User: Here are the two sequences.

Target, a GIY-YIG domain-containing protein from Gammaproteobacteria: MSERALSKASVPAREGRLWHLYVVETASRTLYTGITTDVARRLAEHAAGRGAKALRGKGPLTLRHSEPVGEHGEALRREAEIKRLSAARKRAWLARVQR

Starting antibody Fv: VH: EVQLQESGPSLVKPSQTLSLTCSVTGDSITNGYWSWIRKFPGNKLEYMGYILYSGSTRYHPSLKSRISITRDTSKNQYYLQLNSVTTEDTATYYCARGTILYWGQGTSVTVSS VL: DIVLTQSPATLSVTPGDSVSLSCRASQSVMTPLHWYQQKSHESPRLLIKYASQSASGIPSRFSGSGSGTDFTLSINSVETEDFGMYFCQQSGSQLRTFGGGTKLEIK

Where does the antibody sit?

Expert: All structures and binding effects here are computed predictions, not measurements. Numbering is sequential along each chain. The heavy chain covers target Glu67, Pro68 and Val69 on a strand and reaches the C-terminal Gln98 and Arg99. The light chain meets the stretch from target Leu63 to Ser66 and a helix bearing Ala40, Leu43 and Ala44.

User: What happens with heavy-chain Leu52 to Phe and light-chain Tyr50 to Phe?

Expert: Predicted affinity falls sharply, so the start remains the best design so far. Heavy-chain Phe52 adds target Glu67 to its Pro68 contact. But light-chain Phe50, lacking a hydroxyl, loses the hydrogen bond to the target's Ser66 backbone and leaves Leu63 and His65, resting on Arg64 and Gln98 as the antibody shifts. That bond may be an anchor, though either swap could be responsible.

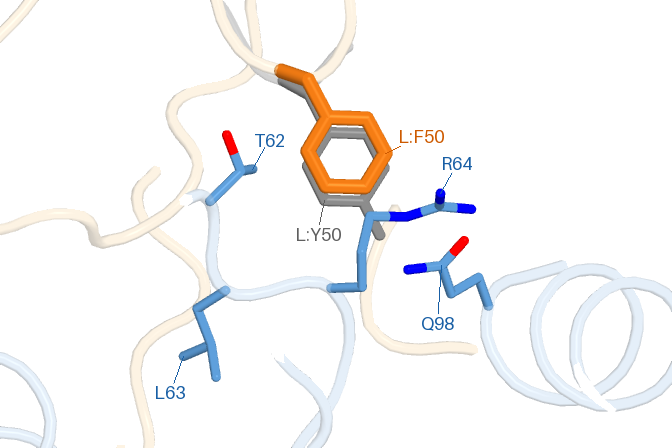
Light-chain Tyr50 to Phe near target Leu63, Arg64 and Gln98, with the old binder overlaid on the new pose (old side chain gray, new orange, target blue). These views use one predicted model apiece and draw its polar contacts as dashes; the text goes by what most predictions agree on, which may be fewer bonds.

User: And heavy-chain Tyr33 to Trp with light-chain Lys49 to Arg?

Expert: This mutant is expected to reduce affinity and is dropped. Trp33 still lies against target Glu67 and Pro68, while Arg49, in the framework, touches target Gln98 without lysine's hydrogen bond. The pose moves, perhaps to accommodate the larger side chains.

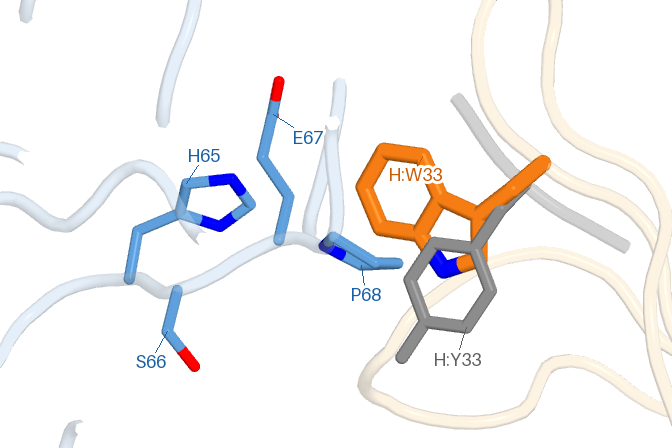
Heavy-chain Tyr33 to Trp beside target Glu67 and Pro68.

User: What about heavy-chain Ile100 to Val and light-chain Ser91 to Thr?

Expert: Predicted affinity holds steady, and neither is kept. The shorter Val100 loses target Gln98, suggesting that this contact matters little. Thr91, like serine, only grazes target Ser66.

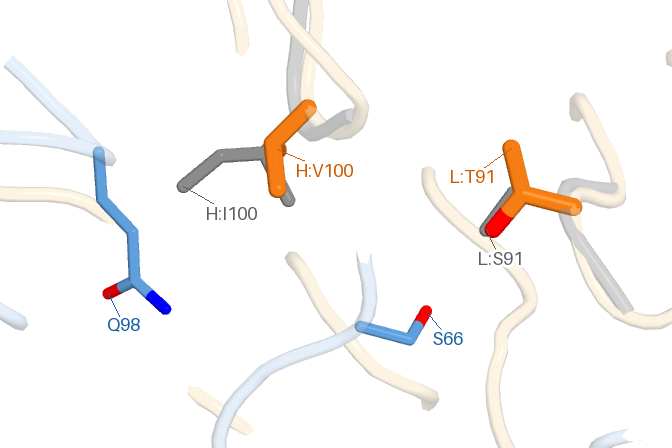
Heavy-chain Ile100 to Val and light-chain Ser91 to Thr, with target Ser66 and Gln98.

User: How do heavy-chain Tyr53 to Arg and Thr99 to Asn fare?

Expert: Predicted affinity rises, making this the best design so far. In CDR-H3, Asn99 keeps threonine's hydrogen bond to the target's Ser66 backbone and adds contact with Glu67 and Pro68. Arg53 leaves target Val69 for Arg78, a pairing of like charges that hardly explains a gain. The pose also shifts, letting light-chain Met30 form backbone hydrogen bonds with target Val39 and Ala40, so the benefit may be indirect.

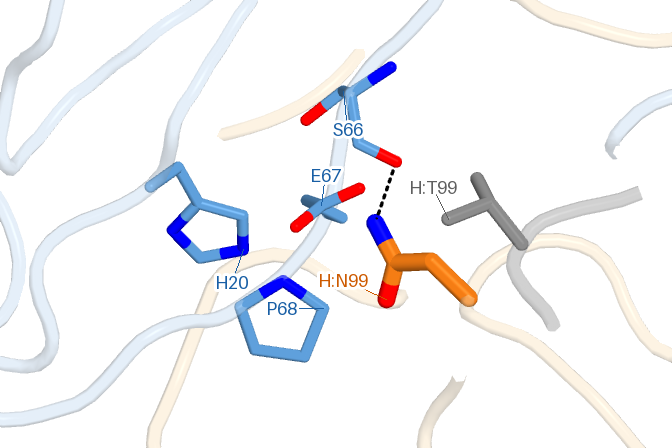
Heavy-chain Thr99 to Asn near target Ser66, Glu67 and Pro68.

User: From there, what about heavy-chain Gly32 to Ile, plus light-chain Val29 to Ile and Pro32 to Ile?

Expert: These are expected to enhance affinity, and all carry forward in the best design so far. Light-chain proline touched only target Leu63, whereas Ile32 also reaches Val39, Ala40 and Leu43. Heavy-chain Ile32 meets target Val97, where glycine had no lasting contact. Light-chain Ile29 stays marginal. Covering more nonpolar surface probably helps, though no swap is isolated.

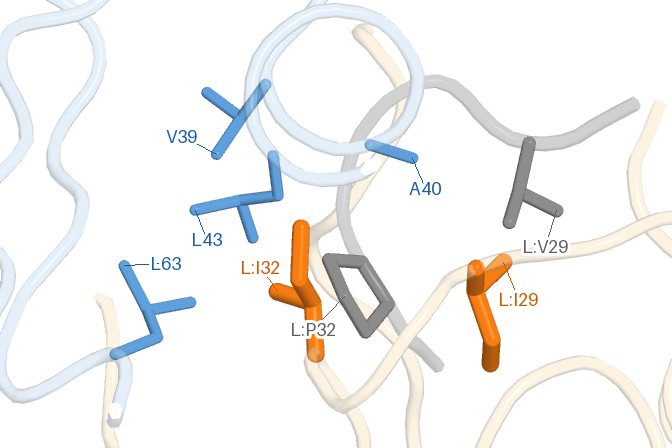
Light-chain Pro32 to Ile and Val29 to Ile, with target Val39, Ala40, Leu43 and Leu63.

User: And heavy-chain Leu101 to Arg with light-chain Arg96 to Phe?

Expert: Predicted affinity barely moves, so both are left behind. Phe96 trades a hydrogen bond with target His20 for packing against Pro68. Arg101 gains contact with target Arg99, but heavy-chain Ile32 loses target Val97. The gains and losses may cancel.

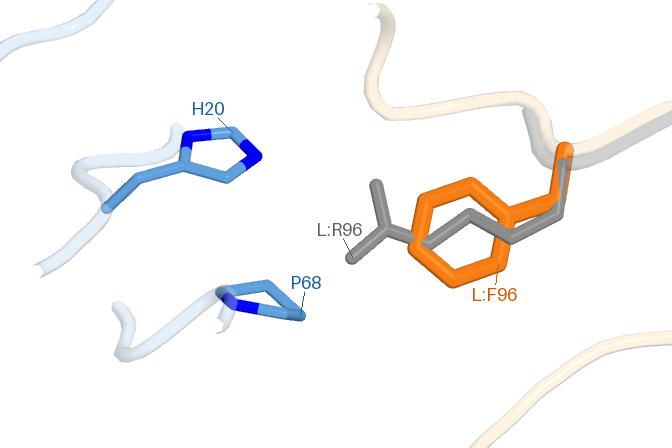
Light-chain Arg96 to Phe beside target His20 and Pro68.

User: What do heavy-chain Ile32 to Thr and Tyr102 to Pro do?

Expert: They leave predicted affinity about level and are not adopted. The smaller, more polar Thr32 lets go of target Val97, and position 102 only brushes target Arg99 either way. A new salt bridge between heavy-chain Arg53 and target Glu81 may compensate.

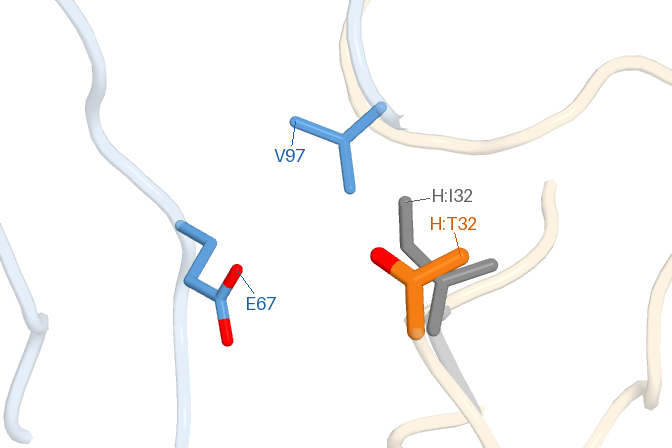
Heavy-chain Ile32 to Thr, with target Glu67 and Val97.

User: What about heavy-chain Asn31 to Phe, Ser56 to Gly and Arg58 to Tyr, with light-chain Gly92 to Ala?

Expert: Predicted affinity rises, and this mutant becomes the best design so far. Asn31 in CDR-H1 had no stable contact, but Phe31 lies against Trp93, Arg96 and Val97 on the target's C-terminal helix, a surface suited to an aromatic ring. Heavy-chain Asp27 also gains a salt bridge with target Arg96. Tyr58 gives up arginine's contact with target Glu15, while Gly56 and Ala92 stay clear of the target. Phe31 is the likeliest contributor, though the swaps came together.

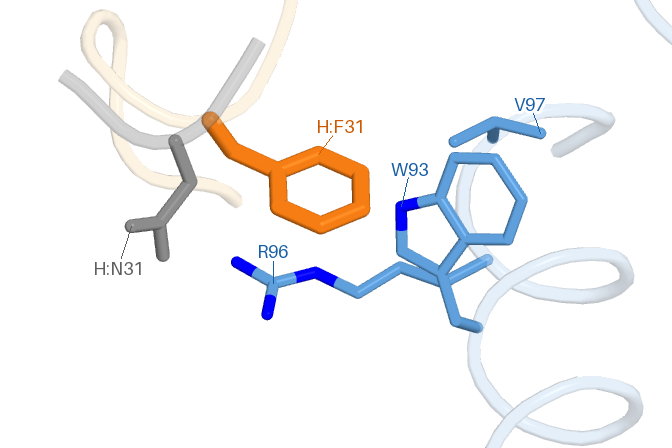
Heavy-chain Asn31 to Phe against target Trp93, Arg96 and Val97.

User: On that design, how do heavy-chain Tyr33 to Leu and Gly56 to Ser do?

Expert: Little change in affinity is expected, and neither stays. Leu33 keeps target Pro68 but loses Glu67, which heavy-chain Asn99 picks up. The restored Ser56 only skims the target.

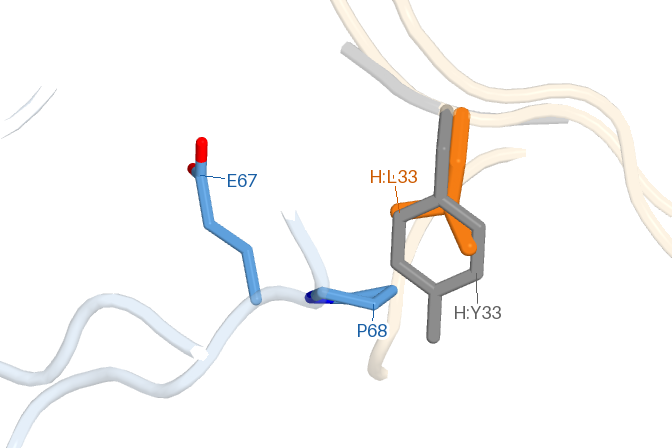
Heavy-chain Tyr33 to Leu beside target Glu67 and Pro68.

User: And heavy-chain Tyr33 to Phe with Asn99 to Ser?

Expert: Predicted affinity is essentially unchanged, so the best design so far stands. Phe33 retains target Glu67 and Pro68, suggesting the hydroxyl is dispensable here. Ser99 packs less closely but still hydrogen-bonds to the target's Ser66 backbone.

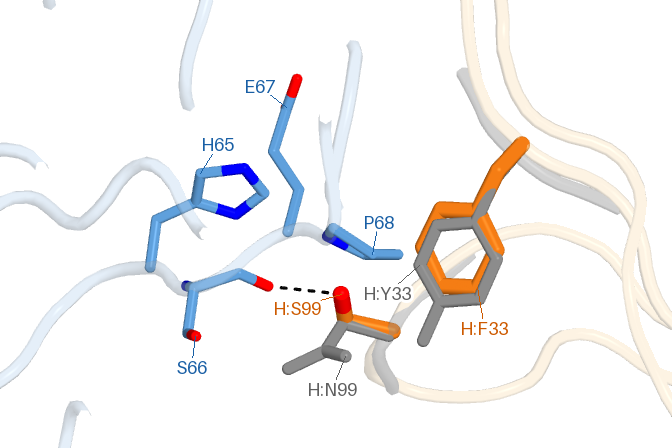
Heavy-chain Asn99 to Ser and Tyr33 to Phe, with target Ser66, Glu67 and Pro68.

User: What about heavy-chain Gly56 to Ser and Ile100 to Ser, with light-chain Leu95 to Thr?

Expert: The mutant is predicted to bind about as well and is set aside. Ser100 exchanges packing on target Gln98 for a hydrogen bond to the target's Arg99 backbone. Ser56 just grazes target Glu74, and position 95 makes no lasting contact either way.

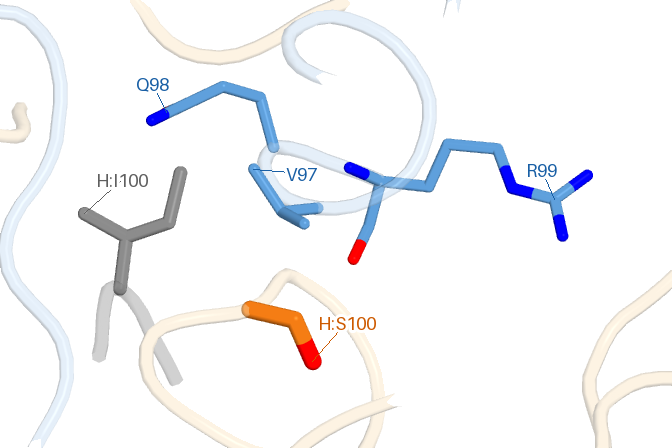
Heavy-chain Ile100 to Ser near target Gln98 and Arg99.

User: And heavy-chain Tyr33 to Met with Ile51 to Phe?

Expert: Predicted affinity stays level, and neither is retained. Methionine, like leucine, holds target Pro68 while heavy-chain Asn99 takes over Glu67. Position 51 remains out of contact.

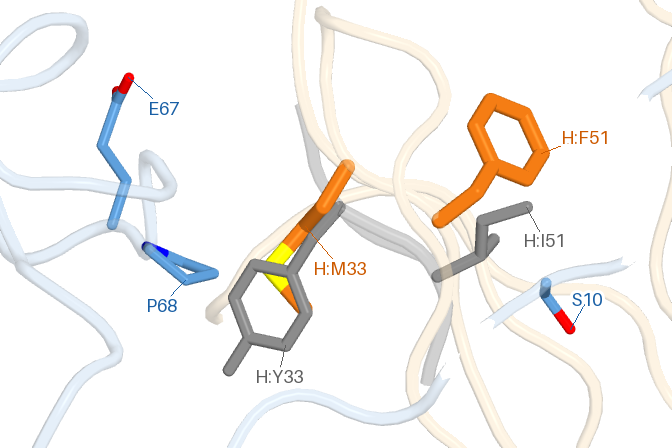
Heavy-chain Tyr33 to Met and Ile51 to Phe, with target Glu67 and Pro68.

User: How about heavy-chain Tyr33 to Ile and Tyr50 to Leu?

Expert: No real change in affinity is predicted, so both tyrosines stay. Ile33 keeps only target Pro68. Leu50 loses target Leu18 and scarcely reaches Pro68, but heavy-chain Leu52 gains target Leu18 and Val69, apparently filling in.

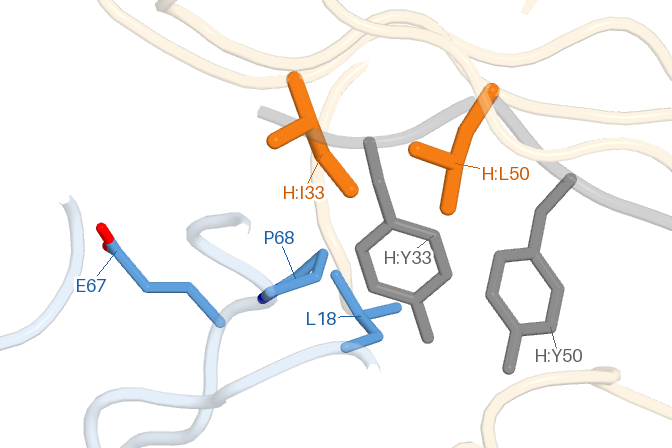
Heavy-chain Tyr33 to Ile and Tyr50 to Leu, with target Leu18, Glu67 and Pro68.

User: What happens with heavy-chain Ile100 to Ser and light-chain Arg96 to Tyr?

Expert: Predicted affinity is about the same, and the pair is passed over. Ser100 loses target Gln98, and Tyr96 gives up the hydrogen bond to target His20, only brushing it and Pro68. Heavy-chain Asn99 moves its hydrogen bond from the backbone of target Ser66 to that of Val97, so these contacts seem replaceable.

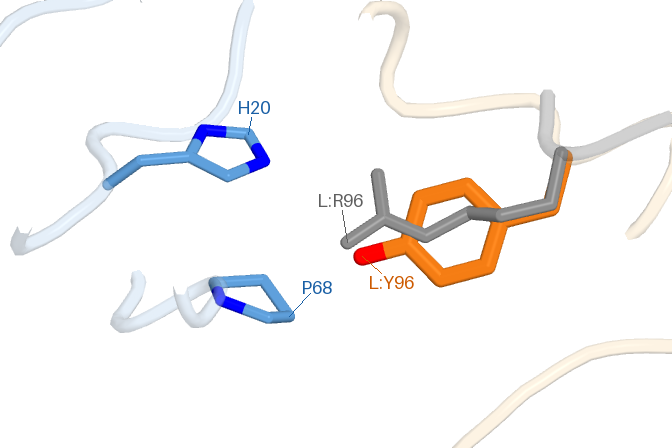
Light-chain Arg96 to Tyr beside target His20 and Pro68.

User: And heavy-chain Asp27 to Gln, Arg53 to Asp and Arg97 to Asp, with light-chain Thr31 to Met?

Expert: This mutant is expected to reduce affinity greatly and is discarded. Gln27 loses the salt bridge to target Arg96, and Asp97 loses arginine's hydrogen bonds to the backbone of target Arg96 and Arg99. Asp53 leaves target Arg78 despite their opposite charges. Met31 gains packing on target Leu43 and Leu63, and the pose shifts. The lost polar links probably matter, but no single swap can be blamed.

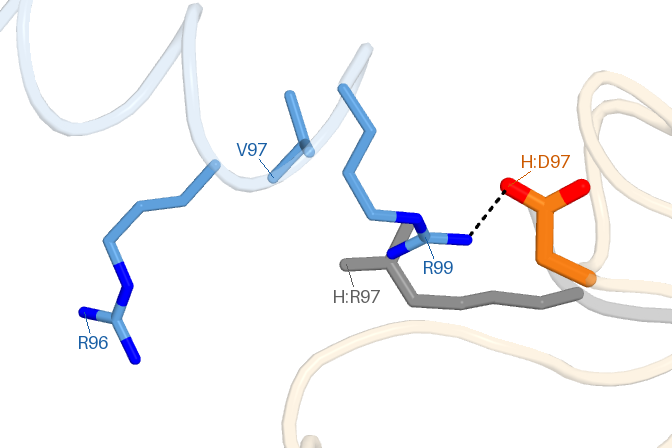
Heavy-chain Arg97 to Asp near target Arg96, Val97 and Arg99.

User: Which design is best overall, and what does this target want?

Expert: It carries heavy-chain Phe31, Ile32, Arg53, Gly56, Tyr58 and Asn99 with light-chain Ile29, Ile32 and Ala92. Its modelled interface is confident, and its predicted affinity is far above the start's.

Final design: VH: EVQLQESGPSLVKPSQTLSLTCSVTGDSITFIYWSWIRKFPGNKLEYMGYILRSGGTYYHPSLKSRISITRDTSKNQYYLQLNSVTTEDTATYYCARGNILYWGQGTSVTVSS VL: DIVLTQSPATLSVTPGDSVSLSCRASQSIMTILHWYQQKSHESPRLLIKYASQSASGIPSRFSGSGSGTDFTLSINSVETEDFGMYFCQQSASQLRTFGGGTKLEIK

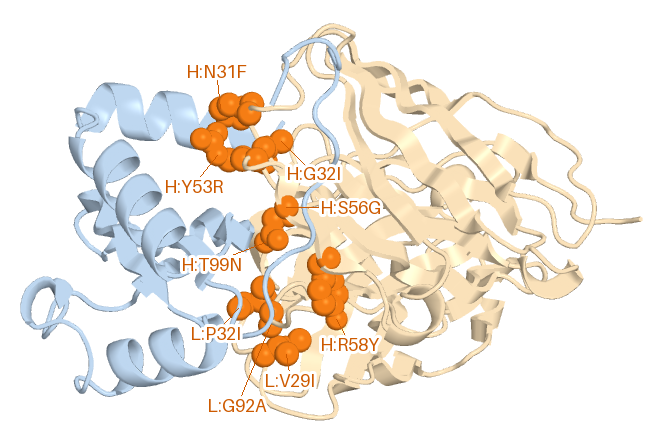
The final complex, with the target pale blue, the binder pale orange and changed side chains as orange spheres.

The predictions favor hydrophobic side chains over two target helices: light-chain Met30 and Ile32 around Ala40 and Leu43, and an aromatic heavy-chain Phe31 against Trp93 and Val97. They also favor keeping the polar links: light-chain Tyr50 to the target's Ser66 backbone, light-chain Lys49 to target Gln98, and heavy-chain Asp27 and Arg97 to the target's C-terminal end.

Heavy-chain position 33 accepts various nonpolar side chains over target Pro68, position 99 suits a small hydrogen-bonding one, and position 100 is forgiving. The predictions disfavor combinations that remove those polar links, put tryptophan at heavy-chain 33, or replace heavy-chain Arg53 and Arg97 with acids, although these swaps were only assessed in groups.